# Side-chain changes in a minibinder against an SRPBCC domain-containing protein

The target was an SRPBCC domain-containing protein from Alphaproteobacteria.

Target sequence: MDTRIEKRVGIQATPDRLWDVLIDFPGWSRWNRYETEVEGQLAFGAPIRMTETWPGMASRPVDGRINEWQPLAQLVWVEKRGWLFSTVRYFEIEELDKESCILATGMMFQGLRAELFMDKHRRVIRDALGDICDRLKVVAEQG

Starting binder sequence: VEIRDPAARRQLREHLANWRRYYERELRRLGGDRRGSRELLETYLRELGEWLEHFVANYQAEQARAEQ

Predicted structure:
Amino acid sequence: MDTRIEKRVGIQATPDRLWDVLIDFPGWSRWNRYETEVEGQLAFGAPIRMTETWPGMASRPVDGRINEWQPLAQLVWVEKRGWLFSTVRYFEIEELDKESCILATGMMFQGLRAELFMDKHRRVIRDALGDICDRLKVVAEQG
Amino acid sequence: VEIRDPAARRQLREHLANWRRYYERELRRLGGDRRGSRELLETYLRELGEWLEHFVANYQAEQARAEQ
Repeated sequence: MDTRIEKRVGIQATPDRLWDVLIDFPGWSRWNRYETEVEGQLAFGAPIRMTETWPGMASRPVDGRINEWQPLAQLVWVEKRGWLFSTVRYFEIEELDKESCILATGMMFQGLRAELFMDKHRRVIRDALGDICDRLKVVAEQG
Repeated sequence: VEIRDPAARRQLREHLANWRRYYERELRRLGGDRRGSRELLETYLRELGEWLEHFVANYQAEQARAEQ
């Protein structure tokens, strides 16, 4: 069973523009209503924290660590949610040409409880990721 | 460690170019500020070093798996 949820969207903006929107953590409220009050530093192993609220689920604090990042291309953090359960959250940018790129964003769940969690929440989270993609596209394309 | 796989070499060159382009862009934004430029360089070298260690570790893991 697949333990990854991902949405992709084509964006008519440069990778530079999209990246700048992505790393402006205080500005996430313009396009992301599910991951709010985002604070962090863009450095390997640095904390990234936020309030996570997926539709139909209770709000919870996220205490994650930057696991991988590459300027203009990738932002990844991991949150350990107990001994046998962790979440990987990611944004990836693929340049198509000078003025367009593909944004991919998603979550991976790891550990013994990943399958049960996915069975319960996959559709809700997938729809929310789609909304995130659609709204981020609007903000990035506004210049 | 030497990267012998041609595809991995291309990925490495592309990623290093990405890091360099970002650094140069951020340096231009500082407009000659000496303290800011020194801090940017220090941060850039540290983070690039961390990224490179990740890249090499992943490459070595893939090589070890391929030998099985």

All structures and binding outcomes here were predicted, with no affinity measurements behind them.

## 1. Candidate R25E

R25E came out far behind the starting design, the first baseline, in the prediction. Arg25, on the binder's first helix, had formed salt bridges with target Asp16 and Asp20, whereas the glutamate variant could not be placed with confidence. Reversing the charge probably turned attraction into repulsion.

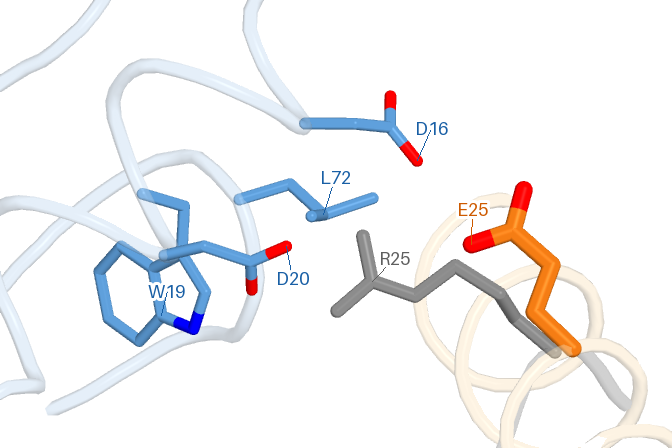
R25E laid onto the earlier design's pose near target Asp16 and Asp20, with the old side chain gray, the new one orange and target residues blue. Only one of the repeated predictions is pictured each time, with dashes for its possible hydrogen bonds; only those that persist from model to model count as bonds in the text.

## 2. Candidate Y22D

Y22D brought a large predicted loss. The tyrosine, also on the first helix, had rested against target Pro71 and Leu72; with aspartate, no reliable binding arrangement emerged. A short, charged side chain was presumably a poor cover for these nonpolar residues.

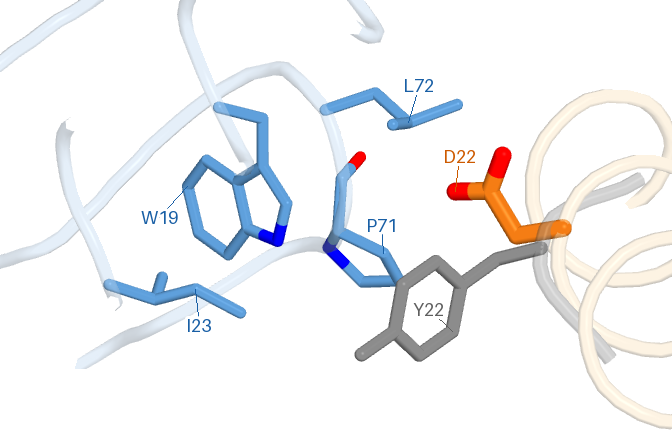
Y22D laid onto the earlier design's pose, with target Trp19, Ile23, Pro71 and Leu72.

## 3. Candidate E47D

E47D was predicted to be deleterious. From the binder's second helix, Glu47 had touched target Ala43 and Trp69 and formed hydrogen bonds with Trp69 and the Phe44 backbone. Aspartate left the binder's placement uncertain. It kept the charge but was one methylene shorter, suggesting that reach mattered.

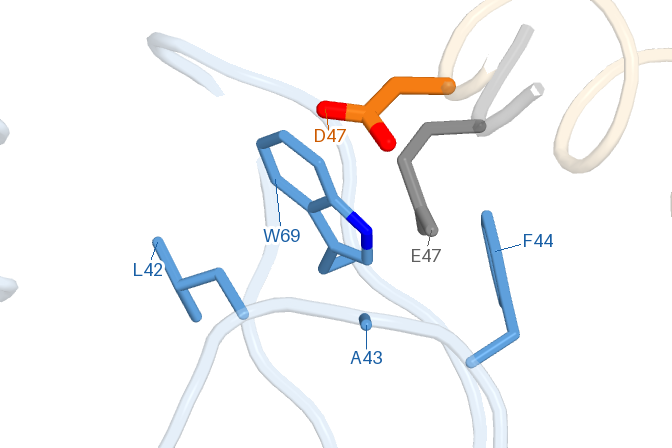
E47D beside target Ala43, Phe44 and Trp69.

## 4. Candidate H54W

The H54W candidate was expected to be a weaker binder, so the starting design remained the baseline. His54, on the second helix, had lain against target Phe44 and hydrogen-bonded to Glu68. Tryptophan gave no dependable model of the complex, perhaps because its larger ring could not fit while keeping that polar contact.

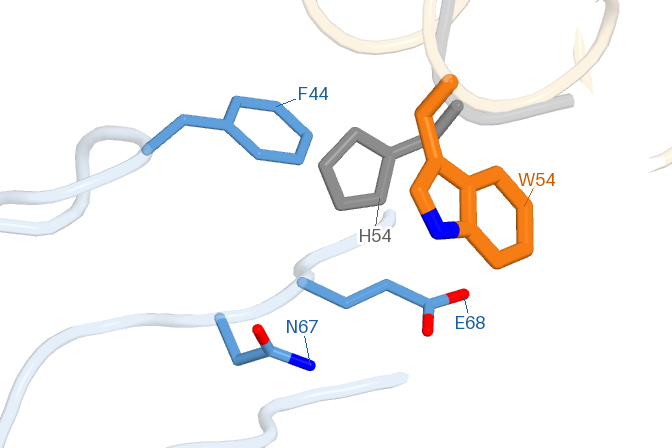
H54W with target Phe44, Asn67 and Glu68.

## 5. Candidate E50I

E50I came out ahead in the prediction and entered the baseline. Both the old and the new side chain at this second-helix position contacted target Phe44. Isoleucine plausibly offered the aromatic ring a better nonpolar surface, without the cost of partly burying a carboxylate.

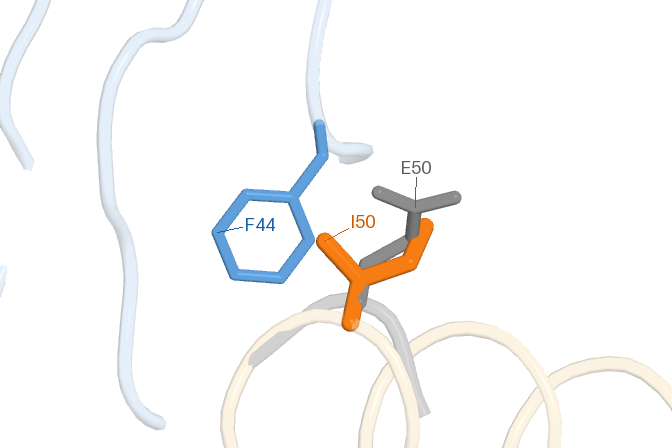
E50I next to target Phe44.

## 6. Candidate E47I

On the new baseline, E47I was predicted to be strongly deleterious. Isoleucine could not reproduce the glutamate's hydrogen bonds to target Trp69 and the Phe44 backbone, and the binder had no well-defined placement. The side chain favored at position 50 apparently did not suit a nearby site with polar groups to satisfy.

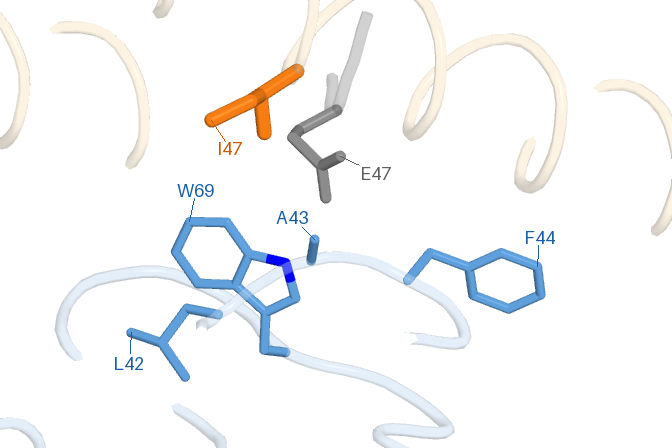
E47I among target Leu42, Ala43, Phe44 and Trp69.

## 7. Candidate Y22W

Y22W gave a predicted gain and was carried forward with E50I. In the baseline, binder Tyr22 had contacted target Trp69 and Pro71; tryptophan kept both and added Leu72. The broader ring likely covered this nonpolar patch more fully. The gain came even though binder Glu26 now lay close to the similarly charged target Asp20.

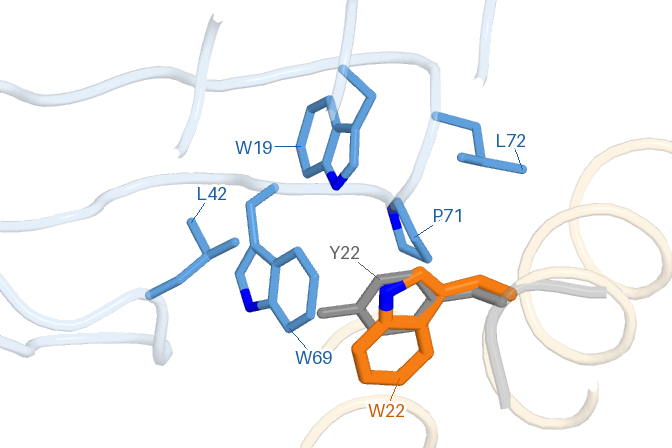
Y22W with target Trp69, Pro71 and Leu72.

## 8. Candidate I50L

I50L fell behind in the prediction, and isoleucine stayed. Leucine still met target Phe44, but binder Glu47 lost its packing against that residue. The two isomers branch at different carbons, so the change may have disturbed how the second helix fitted around the ring.

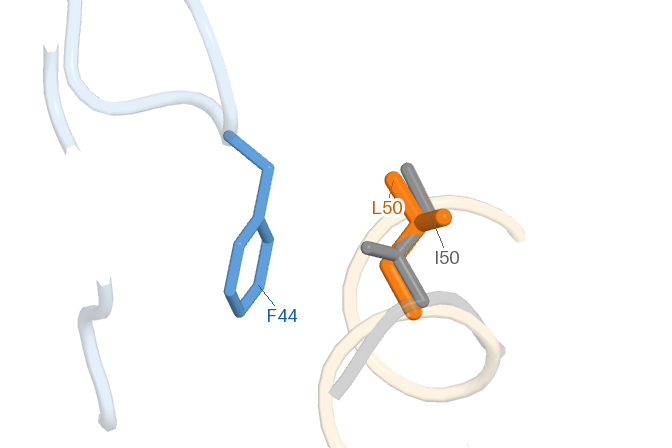
I50L beside target Phe44.

## 9. Candidate W51F

W51F was predicted to be neutral and was not adopted. Trp51, on the second helix, had contacted target Phe44 and Gln70 and hydrogen-bonded to Glu68. Phenylalanine kept the first two contacts without the hydrogen bond, suggesting that aromatic packing supplied most of this position's contribution.

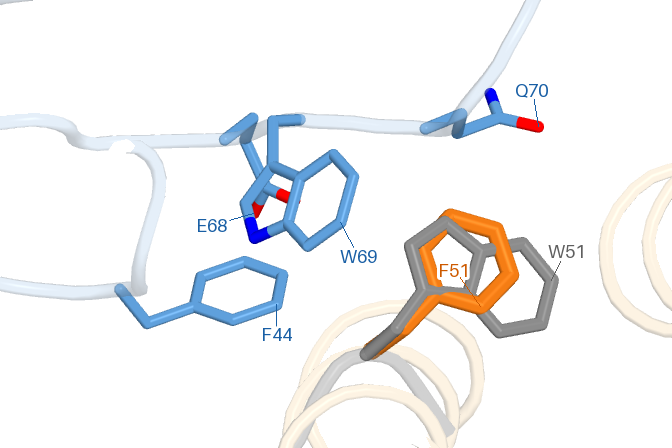
W51F with target Phe44, Glu68 and Gln70.

## 10. Candidate R25G

A predicted loss followed R25G. Glycine made no lasting target contact, giving up the salt bridges to Asp16 and Asp20, and binder Trp22 lost touch with target Leu72. Glycine may also have loosened the helix. Together with R25E, this pointed to a preference for positive charge here.

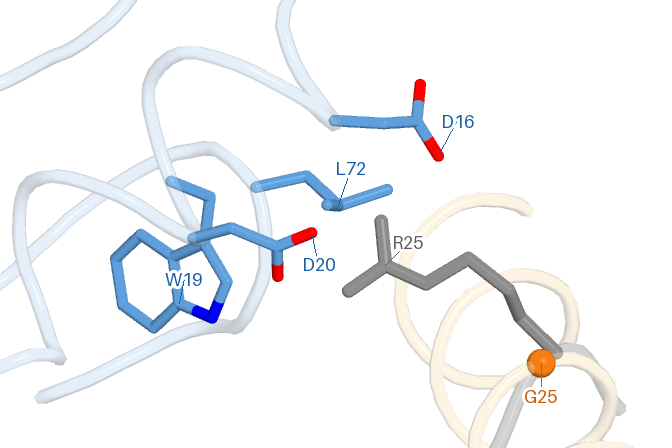
R25G near target Asp16, Asp20 and Leu72.

## 11. Candidate W22F

W22F was expected to make a weaker binder. Tryptophan had spanned target Trp69, Pro71 and Leu72; phenylalanine retained only Pro71 of these and picked up the target's Trp19. Since tyrosine had also trailed tryptophan, the site seemed to reward a large ring surface, and Trp22 stayed in the binder.

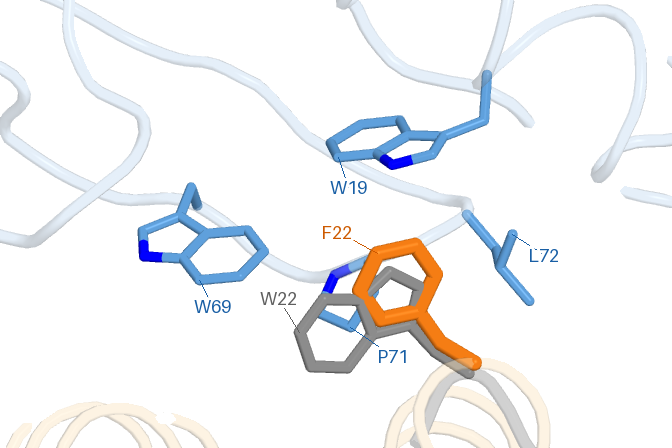
W22F among target Trp19, Trp69, Pro71 and Leu72.

## 12. Candidate E47W

The prediction put E47W far behind the baseline. Binder Glu47 had fitted against target Ala43, Phe44 and Trp69, with hydrogen bonds to the latter two, while the variant yielded no trustworthy arrangement. The indole was probably too bulky, and it lacked the carboxylate's hydrogen-bond acceptors.

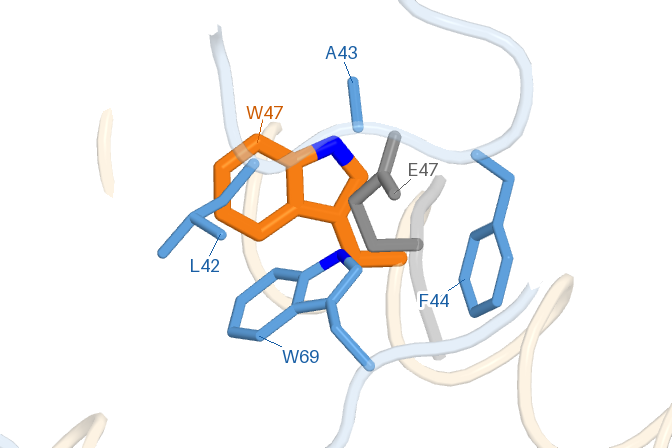
E47W beside target Ala43, Phe44 and Trp69.

## 13. Candidate N18W

N18W was predicted to be deleterious. Asn18, on the first helix, had hydrogen-bonded to target Gln70, and tryptophan instead leaned against Leu72 and Ala73. The added nonpolar contact apparently did not repay the lost polar interaction or the cost of accommodating a large ring.

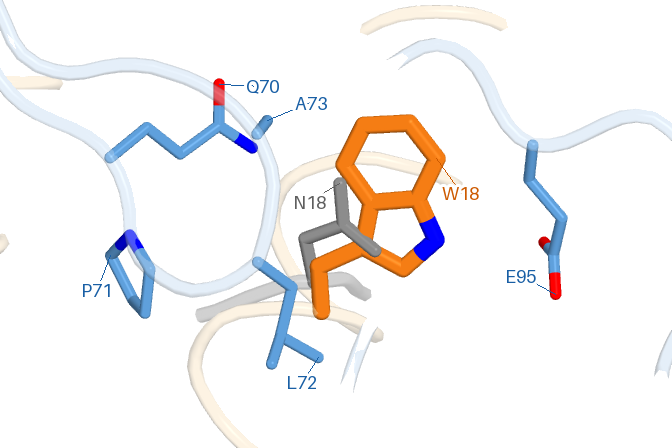
N18W with target Gln70, Leu72 and Ala73.

## 14. Candidate E47I

Tried again on the baseline that now carried Y22W, E47I once more produced a large predicted loss. Without the glutamate that had hydrogen-bonded to target Phe44 and Trp69, the complex could not be modelled confidently. The improvement on the first helix did not appear to compensate.

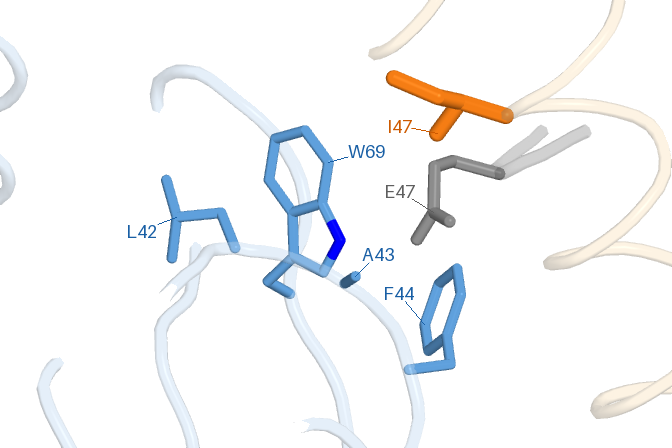
E47I near target Leu42, Ala43, Phe44 and Trp69.

## 15. Candidate H15A

H15A was predicted to be beneficial, and it joined Y22W and E50I in the baseline. His15, on the first helix, had both touched and hydrogen-bonded to target Gln70. Alanine kept only the packing, and binder Trp22 lost its contact with target Leu72. These contacts did not explain the gain; alanine's small size or its strong preference for helices may have contributed.

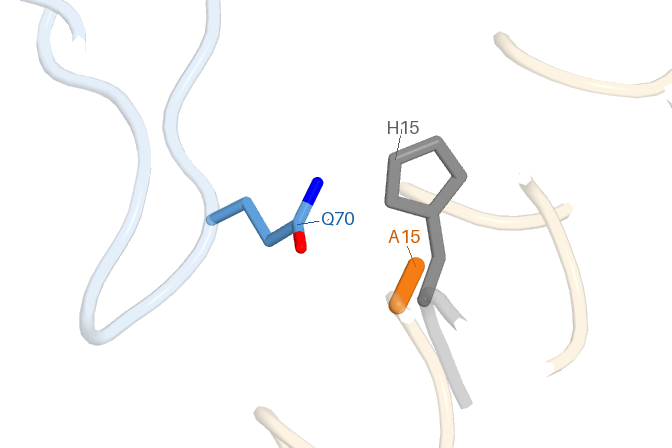
H15A next to target Gln70.

## 16. Candidate A15Y

A15Y came out behind in the prediction, so alanine was retained. Tyrosine still touched target Gln70, and binder Trp22 regained target Leu72, but binder Asn18 lost its hydrogen bond to Gln70. A ring at position 15 may have crowded the glutamine, which would also fit alanine's advantage over histidine.

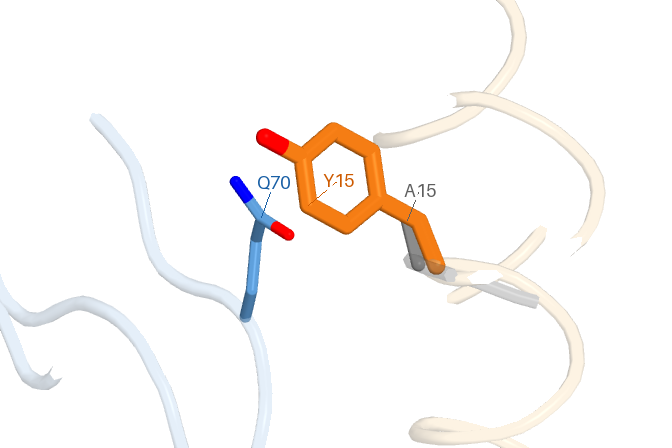
A15Y beside target Gln70.

## 17. Candidate H54K

H54K came out about level in the prediction and was not carried forward. Lysine preserved the contact with target Phe44 and replaced the hydrogen bond to Glu68 with a salt bridge, while binder Glu47 lost its packing against Phe44. These effects may have offset each other.

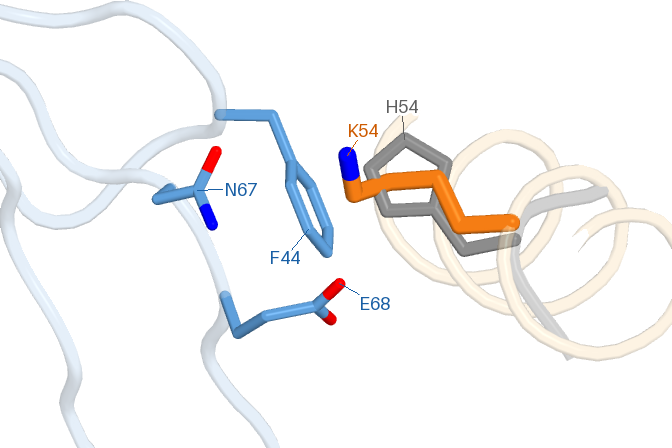
H54K with target Phe44, Asn67 and Glu68.

## The final design and the target's preferences

The best design combined H15A, Y22W and E50I. It was expected to be a much stronger binder than the start, and its interface was modelled with confidence.

Final binder sequence: VEIRDPAARRQLREALANWRRWYERELRRLGGDRRGSRELLETYLRELGIWLEHFVANYQAEQARAEQ

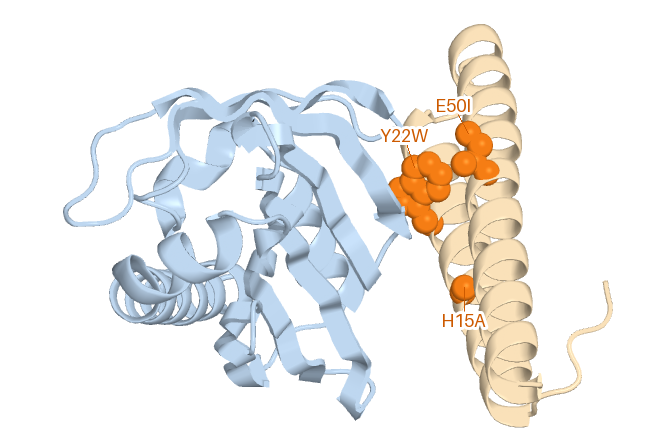
The final complex, with the target pale blue, the binder pale orange and the side chains changed by H15A, Y22W and E50I as orange spheres.

On the binder's first helix, the predictions favored tryptophan at position 22, against target Trp69 and Pro71, and arginine at 25, opposite target Asp16 and Asp20. Binder Arg21 and Arg29 made further salt bridges to that acidic pair, and binder Trp19 covered target Trp69 through Pro71, although these three positions were never varied. Near target Gln70, the preferred residues were a small alanine at 15 and a hydrogen-bonding asparagine at 18.

On the second helix, the predictions favored glutamate at 47 over every replacement tried, probably for its ability to reach target Trp69 and the Phe44 backbone with hydrogen bonds. Around target Phe44, they favored nonpolar isoleucine at 50, accepted either tryptophan or phenylalanine at 51, and accepted histidine or lysine at 54 as a partner for target Glu68.

The changes to avoid, by these predictions, were acidic residues at 22 or 25, glycine at 25, a smaller ring at 22, a shorter or nonpolar side chain at 47, leucine in place of isoleucine at 50, and large aromatic rings at 15, 18 or 54.